Client: The target is the bacterial large ribosomal subunit protein bL9, possibly one domain of it. Its sequence is: MKVILMADVKTLGRRGEVVEVSDGYARNFLYPQNLAVQATADALRRLKEQEAAAERRVKKGMKEAAKLAGALEGFELVLKEKVSESGKLYAAVTAKAIAKALKKAKFDIEDDMVELDPIKETGEREVTVNLPHGFEATIRVRIEAA
The starting binder is an 89-residue minibinder: MKKRYMRLVLEDRKTGERFILYIPPDIEDPVLQLLLTRRIEIIAKSYGFEIVEVSEDPSDDDPDAEFDEDDPTVRKLAKEIEEILEEFR

Predicted complex (target, then binder):
């Protein structure tokens, strides 16, 4: 009978492979240990369809993340904040504030994508934005006295 | 009576760091378990991870599992996997 391996099996193959085995081997060894499932026509069809759909979704997401990374790379974000005479901010600029400003600039950014320690002074900093599928971009944040 | 979790070991291809994911036992259909595992594998690969082990664990936890929630890539991958699991619930 044909089975789909759920794990690497040293003498049979790699996880996800369809292999031919004896009925006794499947029933007495593979199925009880959750090492394989029966490769019915329905199971194979559903697996192929789901794989294709999942791969299309990932490819689209990667393309969108790469495009966003390219648009963000080197983007200059200017924030105007209240400061003391020494140039210190009355309130630190957080990752959340930067994400909010990026959303106003029409970038599809979530709060947890911005990586920084809170900024307590005016000046210019490079800030990393982490995107899906391991993409990232570096923006320039310039904090100016209002 | 103990419940059996499907245990996935994911390995970061760049660092060799490993993470362990447990699939809840309320997915009883072996075909659904296979479909779920394959979907997780596809998304994990896009983040630079490979599934290096699939096993059935009779325990609730793996005490040797390590997670780096400070790693932004690991956090994003974990979020994606959690969303997939919600679809199978």
């Amino acid at each position: 009978m044909k089975v789909i391996l759920m794990a690497d099996v040293k003498t049979l193959g790699r996880r996800g492979e369809v292999v031919e085995v004896s009925d006794g081997y499947a029933r007495n060894f593979l199925y009880p240990q959750n090492l394989a499932v029966q490769a019915t026509a329905d199971a194979l069809r559903r697996l192929k369809e789901q794989e294709a759909a999942a791969e299309r979704r990932v490819k689209k997401g990667m393309k969108e993340a790469a495009k966003l990374a390219g648009a963000l790379e080197g983007f200059e974000l200017v924030l105007k904040e209240k400061v003391s005479e020494s140039g210190k901010l009355y309130a630190a600029v957080t990752a959340k504030a930067i994400a909010k400003a990026l959303k106003k600039a029409k970038f599809d950014i979530e709060d947890d994508m911005v990586e920084l320690d809170p900024i307590k002074e005016t000046g210019e900093r490079e800030v990393t934005v982490n995107l899906p599928h391991g993409f990232e971009a570096t923006i320039r944040v310039r904090i100016e006295a209002a | 009576m103990k419940k059996r979790y499907m245990r996935l070991v994911l390995e970061d291809r760049k660092t060799g760091e490993r993470f362990i994911l447990y699939i809840p036992p309320d997915i009883e259909d072996p075909v659904l378990q296979l479909l779920l595992t394959r979907r997780i594998e596809i998304i994990a690969k896009s983040y630079g991870f490979e599934i290096v082990e699939v096993s059935e664990d009779p325990s609730d936890d793996d005490p040797d599992a390590e997670f780096d929630e400070d790693d932004p890539t690991v956090r994003k991958l974990a979020k994606e996997i959690e969303e997939i699991l919600e679809e199978f619930r």
Where on the target does it sit?

Consultant: The binder's helix 1 lies along a target helix running from A43 to M62, next to the target's I4, M6 and V37. The binder's L34, L35, I42 and I43 supply nonpolar contact there, while its E41 forms a salt bridge with the target's R15. The binder's S46 and Y47 meet H133, and its helix 2 reaches the target strand at N130 and L131 through P72 and K76. All structures and outcomes here are computed, not measured: each effect comes from how a structure prediction model scores the interface.

Client: Take E41K with I42H, neighbours on helix 1. What happens?

Consultant: This mutant is predicted to bind far worse than the running best, which is still the start. E41 pairs with the target's R15, and I42 rests against E51, A54 and E55. With both edits, the model no longer places the binder with confidence, so there are no new contacts to read. Lysine would bring positive charge towards R15, which probably hurts, but the two edits can't be separated.

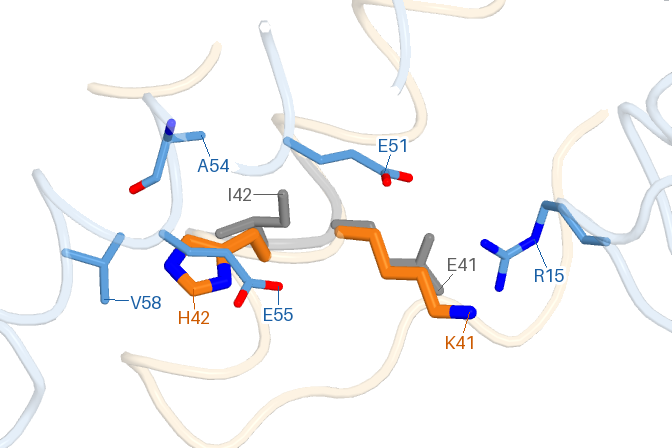
E41K and I42H laid onto the earlier design's pose, old side chains gray and new ones orange, with the target's R15, E51, A54, E55 and V58 in blue. Throughout, dashed lines are the polar contacts of just the one model drawn; the description keeps to bonds found in a majority of the models.

Client: And I42F with Y47G, also on helix 1?

Consultant: It scores far below the running best, so neither edit is kept. Y47 starts out against the target's P132 and H133, with a side-chain H-bond to the backbone of H133. Glycine has no side chain to do any of that, a likely part of the loss. I42F swaps one nonpolar side chain for a larger one, and its share is unknown. Again the predicted placement is unreliable.

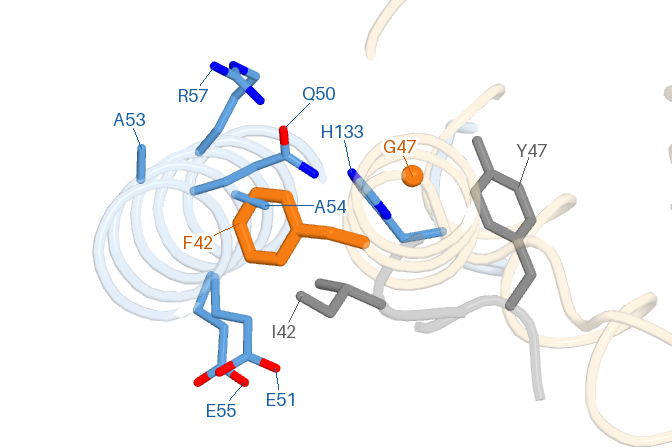
I42F and Y47G laid onto the earlier design's pose, with the target's Q50, E51, A53, A54, E55, R57 and H133.

Client: What does L34W do, in the middle of helix 1?

Consultant: The mutant is predicted to bind worse, and the running best stands. L34 touches the target's I4 and L47. W34 keeps both, adds G16, V18 and A43, and H-bonds to the backbone of G16. Elsewhere, though, the binder loses E41's salt bridge with R15, Y47's H-bond to H133 and I51's contact with R15. Perhaps the much larger side chain disturbs its surroundings; more contact at one position doesn't ensure a better interface.

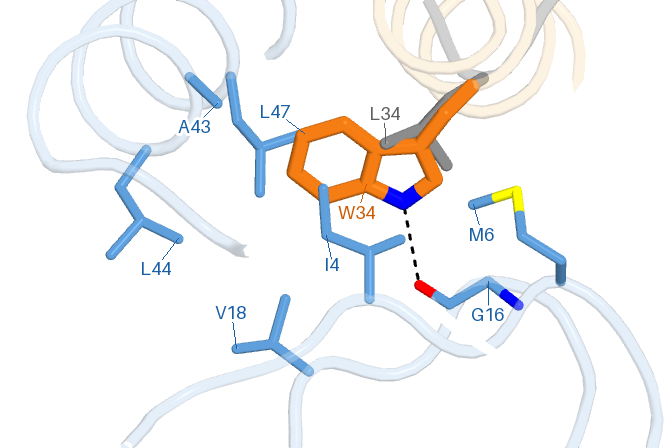
L34W with the target's I4, M6, G16, V18, A43, L44 and L47.

Client: Go smaller, then: L34V together with I42V?

Consultant: Far worse than the running best, by prediction, and not carried forward. Both edits shorten a nonpolar side chain, one facing the target's I4 and L47, the other E51, A54 and E55. The model finds no placement it trusts. Lost nonpolar reach is a plausible reason, but this pair alone doesn't say which position matters more.

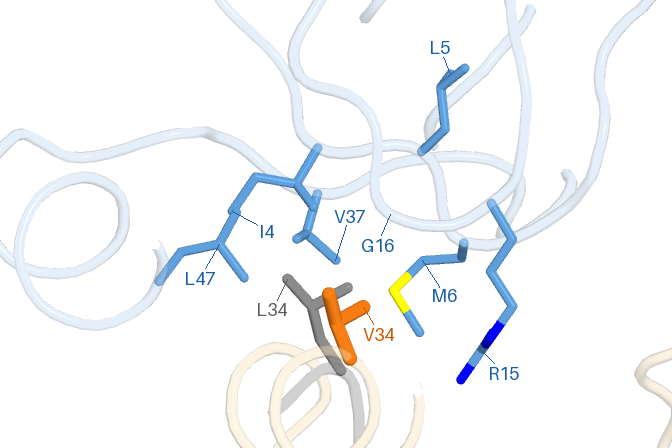
L34V with the target's I4, L5, M6, R15, G16, V37 and L47.

Client: How about S46I, near the end of helix 1?

Consultant: S46I scores far below the running best and is dropped. S46 H-bonds to the target's H133 and lies against it. Isoleucine is bulkier and can't form a side-chain H-bond, so either its size or its lack of polarity may be at fault. The binder's position on the target becomes uncertain.

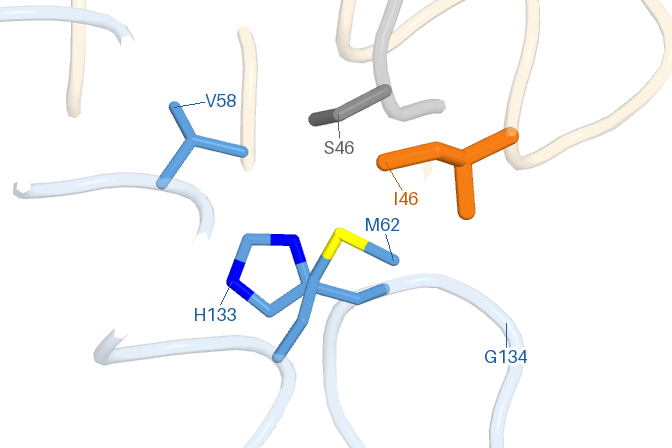
S46I with the target's V58, M62, H133 and G134.

Client: Now I43D on helix 1 with R75H on helix 2?

Consultant: The running best remains unchanged, because this mutant is predicted to bind far worse. I43 sits against the target's V58, and R75 only grazes D112. Aspartate puts a negative charge where a nonpolar side chain had met a nonpolar residue, a probable mismatch. No dependable pose emerges, and R75H's contribution stays open.

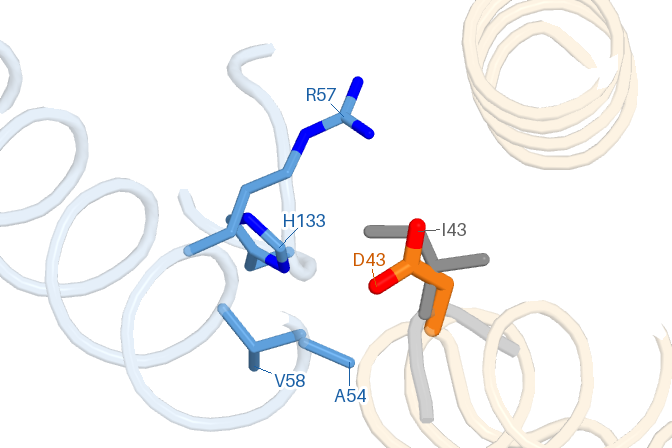
I43D with the target's A54, R57, V58 and H133.

Client: Try I42V alone.

Consultant: Even by itself, it is predicted to bind far worse, so I42 stays. The original side chain covers the target's E51, A54 and E55; the mutant has no trustworthy placement. Valine is just as nonpolar but smaller, which suggests that reach matters here. It also shows that I42V is enough to account for the poor result of L34V with I42V, leaving L34V's own effect unknown.

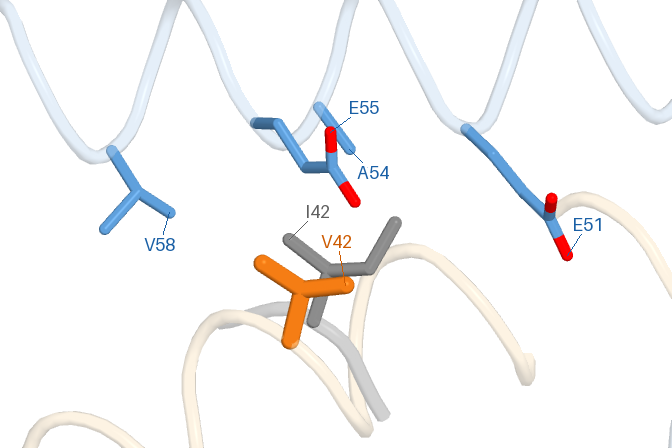
I42V with the target's E51, A54, E55 and V58.

Client: Y47F on helix 1 with I51L on strand 3?

Consultant: This pair scores far below the running best, and both edits are set aside. F47 still rests on the target's H133 but loses P132 and the H-bond to H133's backbone, as phenylalanine lacks tyrosine's hydroxyl. L51 keeps its backbone H-bond to R15 and its packing there. New contacts also appear, including R39's H-bond to the target's Q50. These changes don't fully explain so large a drop, nor do they assign it to one edit.

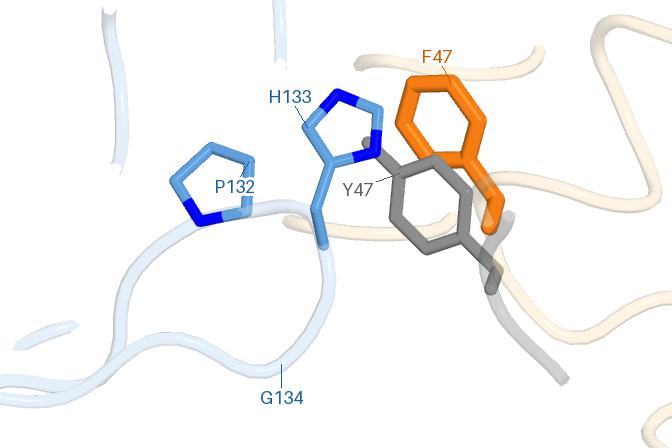
Y47F with the target's P132, H133 and G134.

Client: What about T73Q on helix 2?

Consultant: T73Q is predicted to bind better and becomes the running best. T73 has no lasting contact with the target. Q73 H-bonds to the backbone of L131, G134 and F135 and lies against G134. Glutamine's longer, polar side chain probably lets it reach this strand and the loop beside it. From here on, Q73 is carried forward.

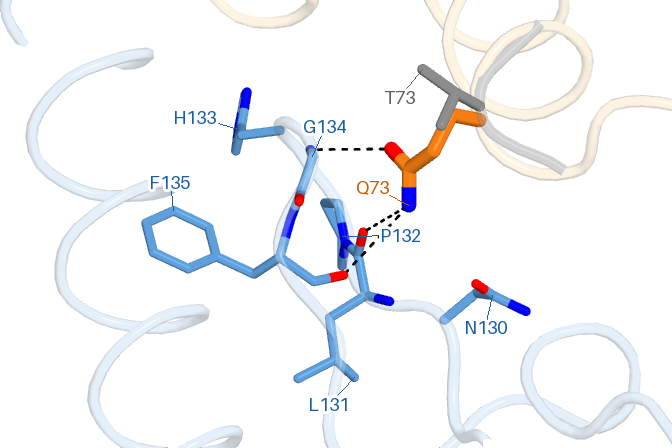
T73Q with the target's N130, L131, P132, H133, G134 and F135.

Client: With Q73 in place, what does D29S do, in the loop before helix 1?

Consultant: It is predicted to bind worse than the running best, so D29 stays. D29 forms a salt bridge with the target's R46, whereas S29 makes no stable contact. Serine has no charge to offer that arginine, a likely reason for the loss. L34 also gives up M6, and L35 its backbone H-bond to Q50.

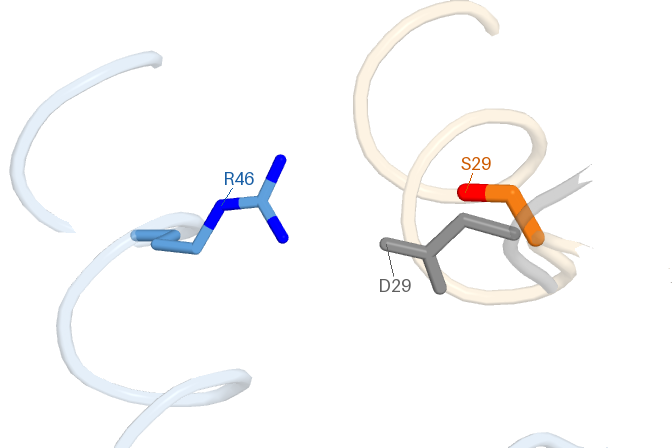
D29S with the target's R46.

Client: S46G on helix 1 with K76F on helix 2?

Consultant: The double mutant scores above the running best and replaces it. G46 keeps a link to the target's H133, now through its own backbone. K76 had H-bonded to N130's backbone; F76 gives that up and instead covers M113, N130, L131 and P132. A large aromatic side chain plausibly suits this mostly nonpolar patch better than a charged one. The binder's E80 also gains a salt bridge with R57, while Y47 loses its H-bond to H133. The gain belongs to the pair, and G46 and F76 are both kept.

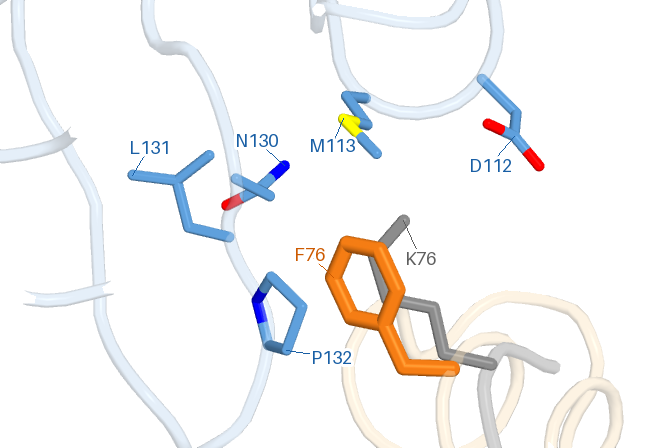
K76F with the target's D112, M113, N130, L131 and P132.

Client: Then L35A with F76I?

Consultant: That is predicted to bind far worse, and the running best keeps L35 and F76. A35 holds on to the target's Q50 but loses R46 and L47. I76 still touches N130, L131 and P132 but not M113. Both new side chains are smaller, so lost nonpolar contact is a reasonable explanation, though the blame can't be divided. New contacts elsewhere, such as K79's salt bridge with D112, don't make up for it.

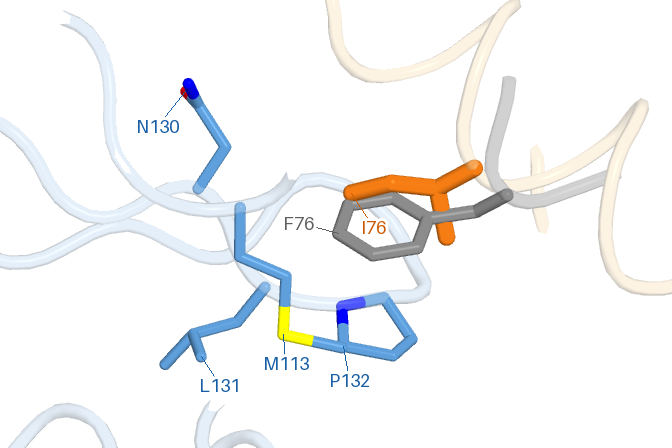
F76I with the target's M113, N130, L131 and P132.

Client: Does T37F on helix 1 change anything?

Consultant: Hardly: it scores level with the running best, so T37 is retained. T37 has no lasting contact with the target. F37 meets M6, but the binder's Q33 loses its own contact with that same residue. One contact seems simply to replace another.

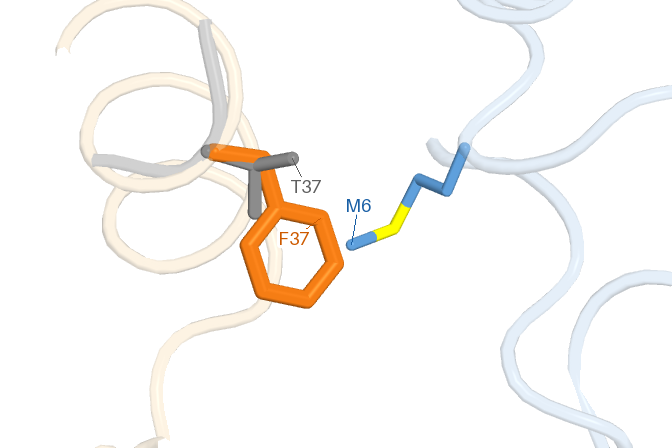
T37F with the target's M6.

Client: R38A, also on helix 1?

Consultant: No real difference from the running best is predicted, and R38 is kept. R38 lies against the target's L47 and E51 and forms a salt bridge with E51. Alanine is too short and uncharged to do the same, leaving only slight contact. The contacts alone would suggest a loss; perhaps this salt bridge adds little to the predicted binding.

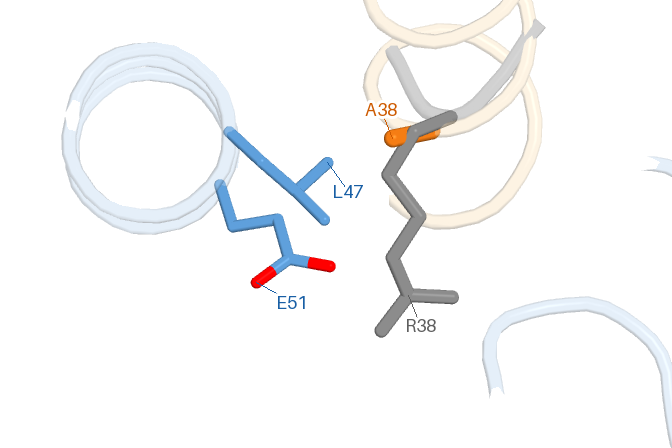
R38A with the target's L47 and E51.

Client: And Y47F by itself, on the current background?

Consultant: It scores about the same as the running best, so Y47 stays. Both side chains rest on the target's P132 and H133. In this background Y47 no longer H-bonds to H133, so losing the hydroxyl probably costs little, while the aromatic ring remains. The earlier pairing with I51L did far worse, but on a different background, so that contrast doesn't convict I51L.

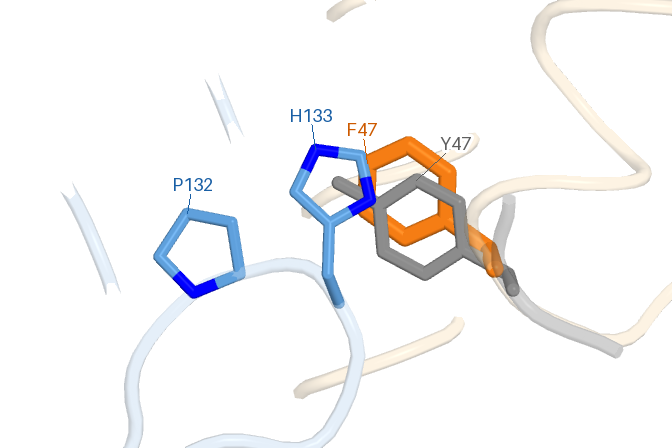
Y47F with the target's P132 and H133.

Client: V31E on helix 1 with P72Q on helix 2?

Consultant: This mutant is predicted to bind worse and isn't adopted. E31 stays against the target's A43 and gains a salt bridge with R46. Q72 keeps N130 and adds an H-bond to D112's backbone. Yet L34 loses L47, and Q33 loses M6. Placing a charge at a nonpolar contact may offset the new salt bridge, but neither edit is tested alone.

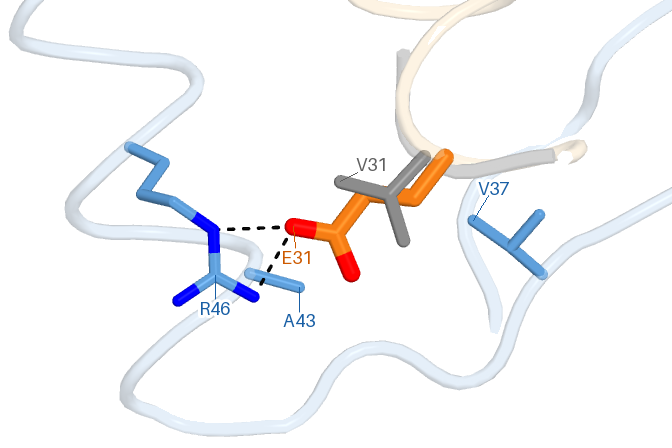
V31E with the target's V37, A43 and R46.

Client: R39A on helix 1 with I51L on strand 3?

Consultant: Here the prediction is better binding, and A39 and L51 join the running best. R39 touches the target's Q50 but has its positive charge near that of R57. A39 keeps Q50 without the charge, so relief of repulsion is a likely benefit. L51 still lies on R15 and now also makes a backbone H-bond to it. The binder's I84 gains contact with R57. The credit is shared.

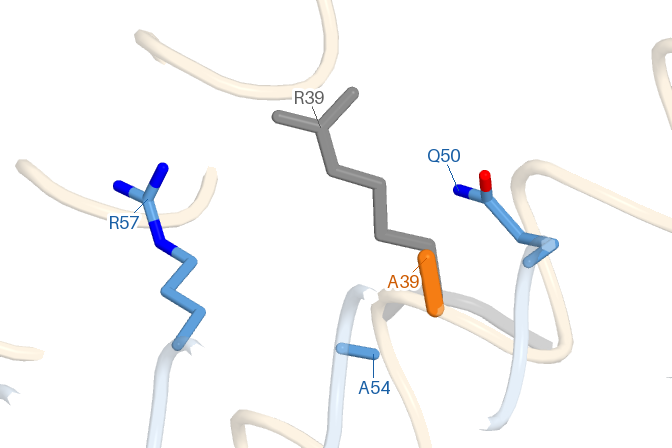
R39A with the target's Q50, A54 and R57.

Client: P72R with F76G, both on helix 2?

Consultant: The mutant scores below the running best, which keeps P72 and F76. F76 had covered the target's M113, N130, L131 and P132; G76 has no side chain and makes no lasting contact. That is a probable source of the loss. R72 trades N130 for D112, including an H-bond to its backbone, and Q73 loses its contacts with G134. P72R's separate effect is unknown.

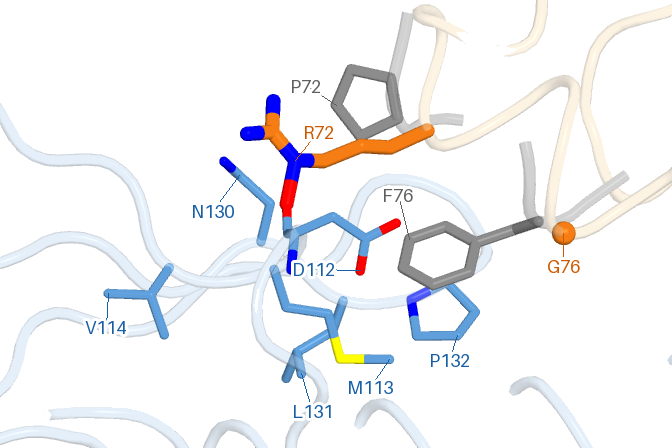
P72R and F76G with the target's D112, M113, V114, N130, L131 and P132.

Client: What about I23V on strand 2?

Consultant: It is predicted to bind about as well as the running best, and I23 stays. Neither side chain holds any contact with the target, which fits the small effect of trimming one nonpolar residue to another. M6 and P30 do lose their contacts with the target's M6 and V37, without a clear change in score.

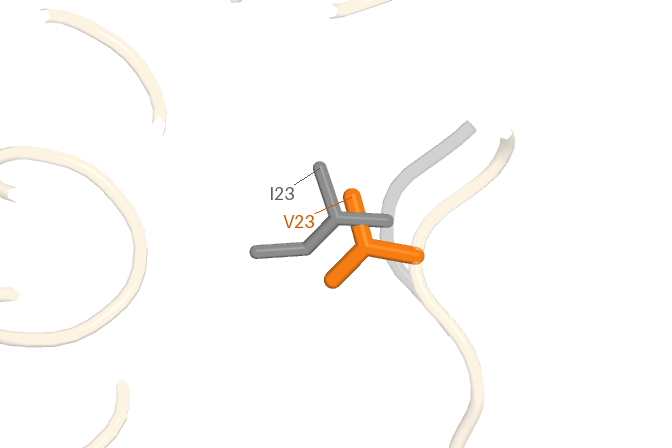
I23V on the binder, with no target residue close enough to be drawn.

Client: Which design is the overall best, and how does it compare with the start?

Consultant: It is the start plus T73Q, S46G, K76F, R39A and I51L, and it is predicted to bind far better than the start. The model places it with confidence, but whether it really binds is unknown. Its sequence is: MKKRYMRLVLEDRKTGERFILYIPPDIEDPVLQLLLTRAIEIIAKGYGFELVEVSEDPSDDDPDAEFDEDDPQVRFLAKEIEEILEEFR

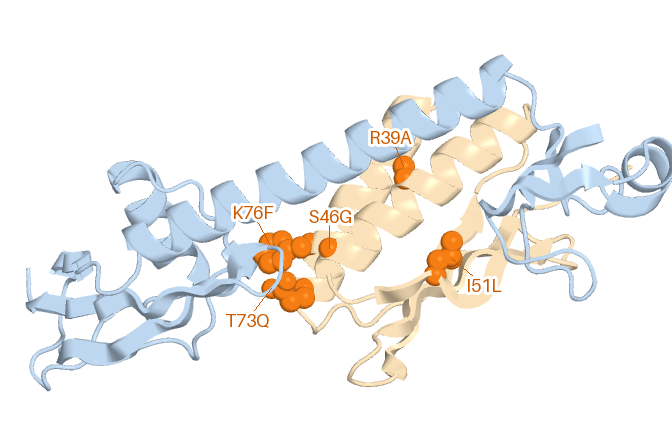
The whole final complex, with the target pale blue, the binder pale orange and the side chains that differ from the start shown as orange spheres.

Client: So what does this target want from a binder?

Consultant: Along the target's A43 to M62 helix, the predictions favor well-sized nonpolar side chains. I42 is the clearest case: valine alone does far worse there, and the pairs with histidine or phenylalanine also fail. L34 is best left as leucine, since tryptophan does worse and valine was tried only alongside I42V. L35 and I43 also look worth keeping, though their replacements came in pairs.

At the 130 to 135 stretch, the favored choices are a long polar side chain at 73, to H-bond with the target's backbone, and a large aromatic at 76, over M113, L131 and P132. Isoleucine and glycine at 76 both appear in losing pairs. Position 46 seems to want something small: isoleucine fails, while glycine is part of a winning pair. An aromatic at 47 is the safer choice; there, phenylalanine matches tyrosine in the final context.

Charge should complement the target. D29 facing R46 is supported by a single edit. E41 facing R15 is plausible but tested only in a pair. Near R57, the final design has E80, E83 and E87 in salt bridges, and removing R39's positive charge is part of a winning pair. Not every salt bridge counts, however: R38 can become alanine with little predicted change.

Avoid trimming I42, adding bulk at 46, or putting a charge where a nonpolar contact exists, as I43D and V31E did in losing pairs. And don't judge an edit by its new contacts alone: L34W gains several and is still predicted to bind worse.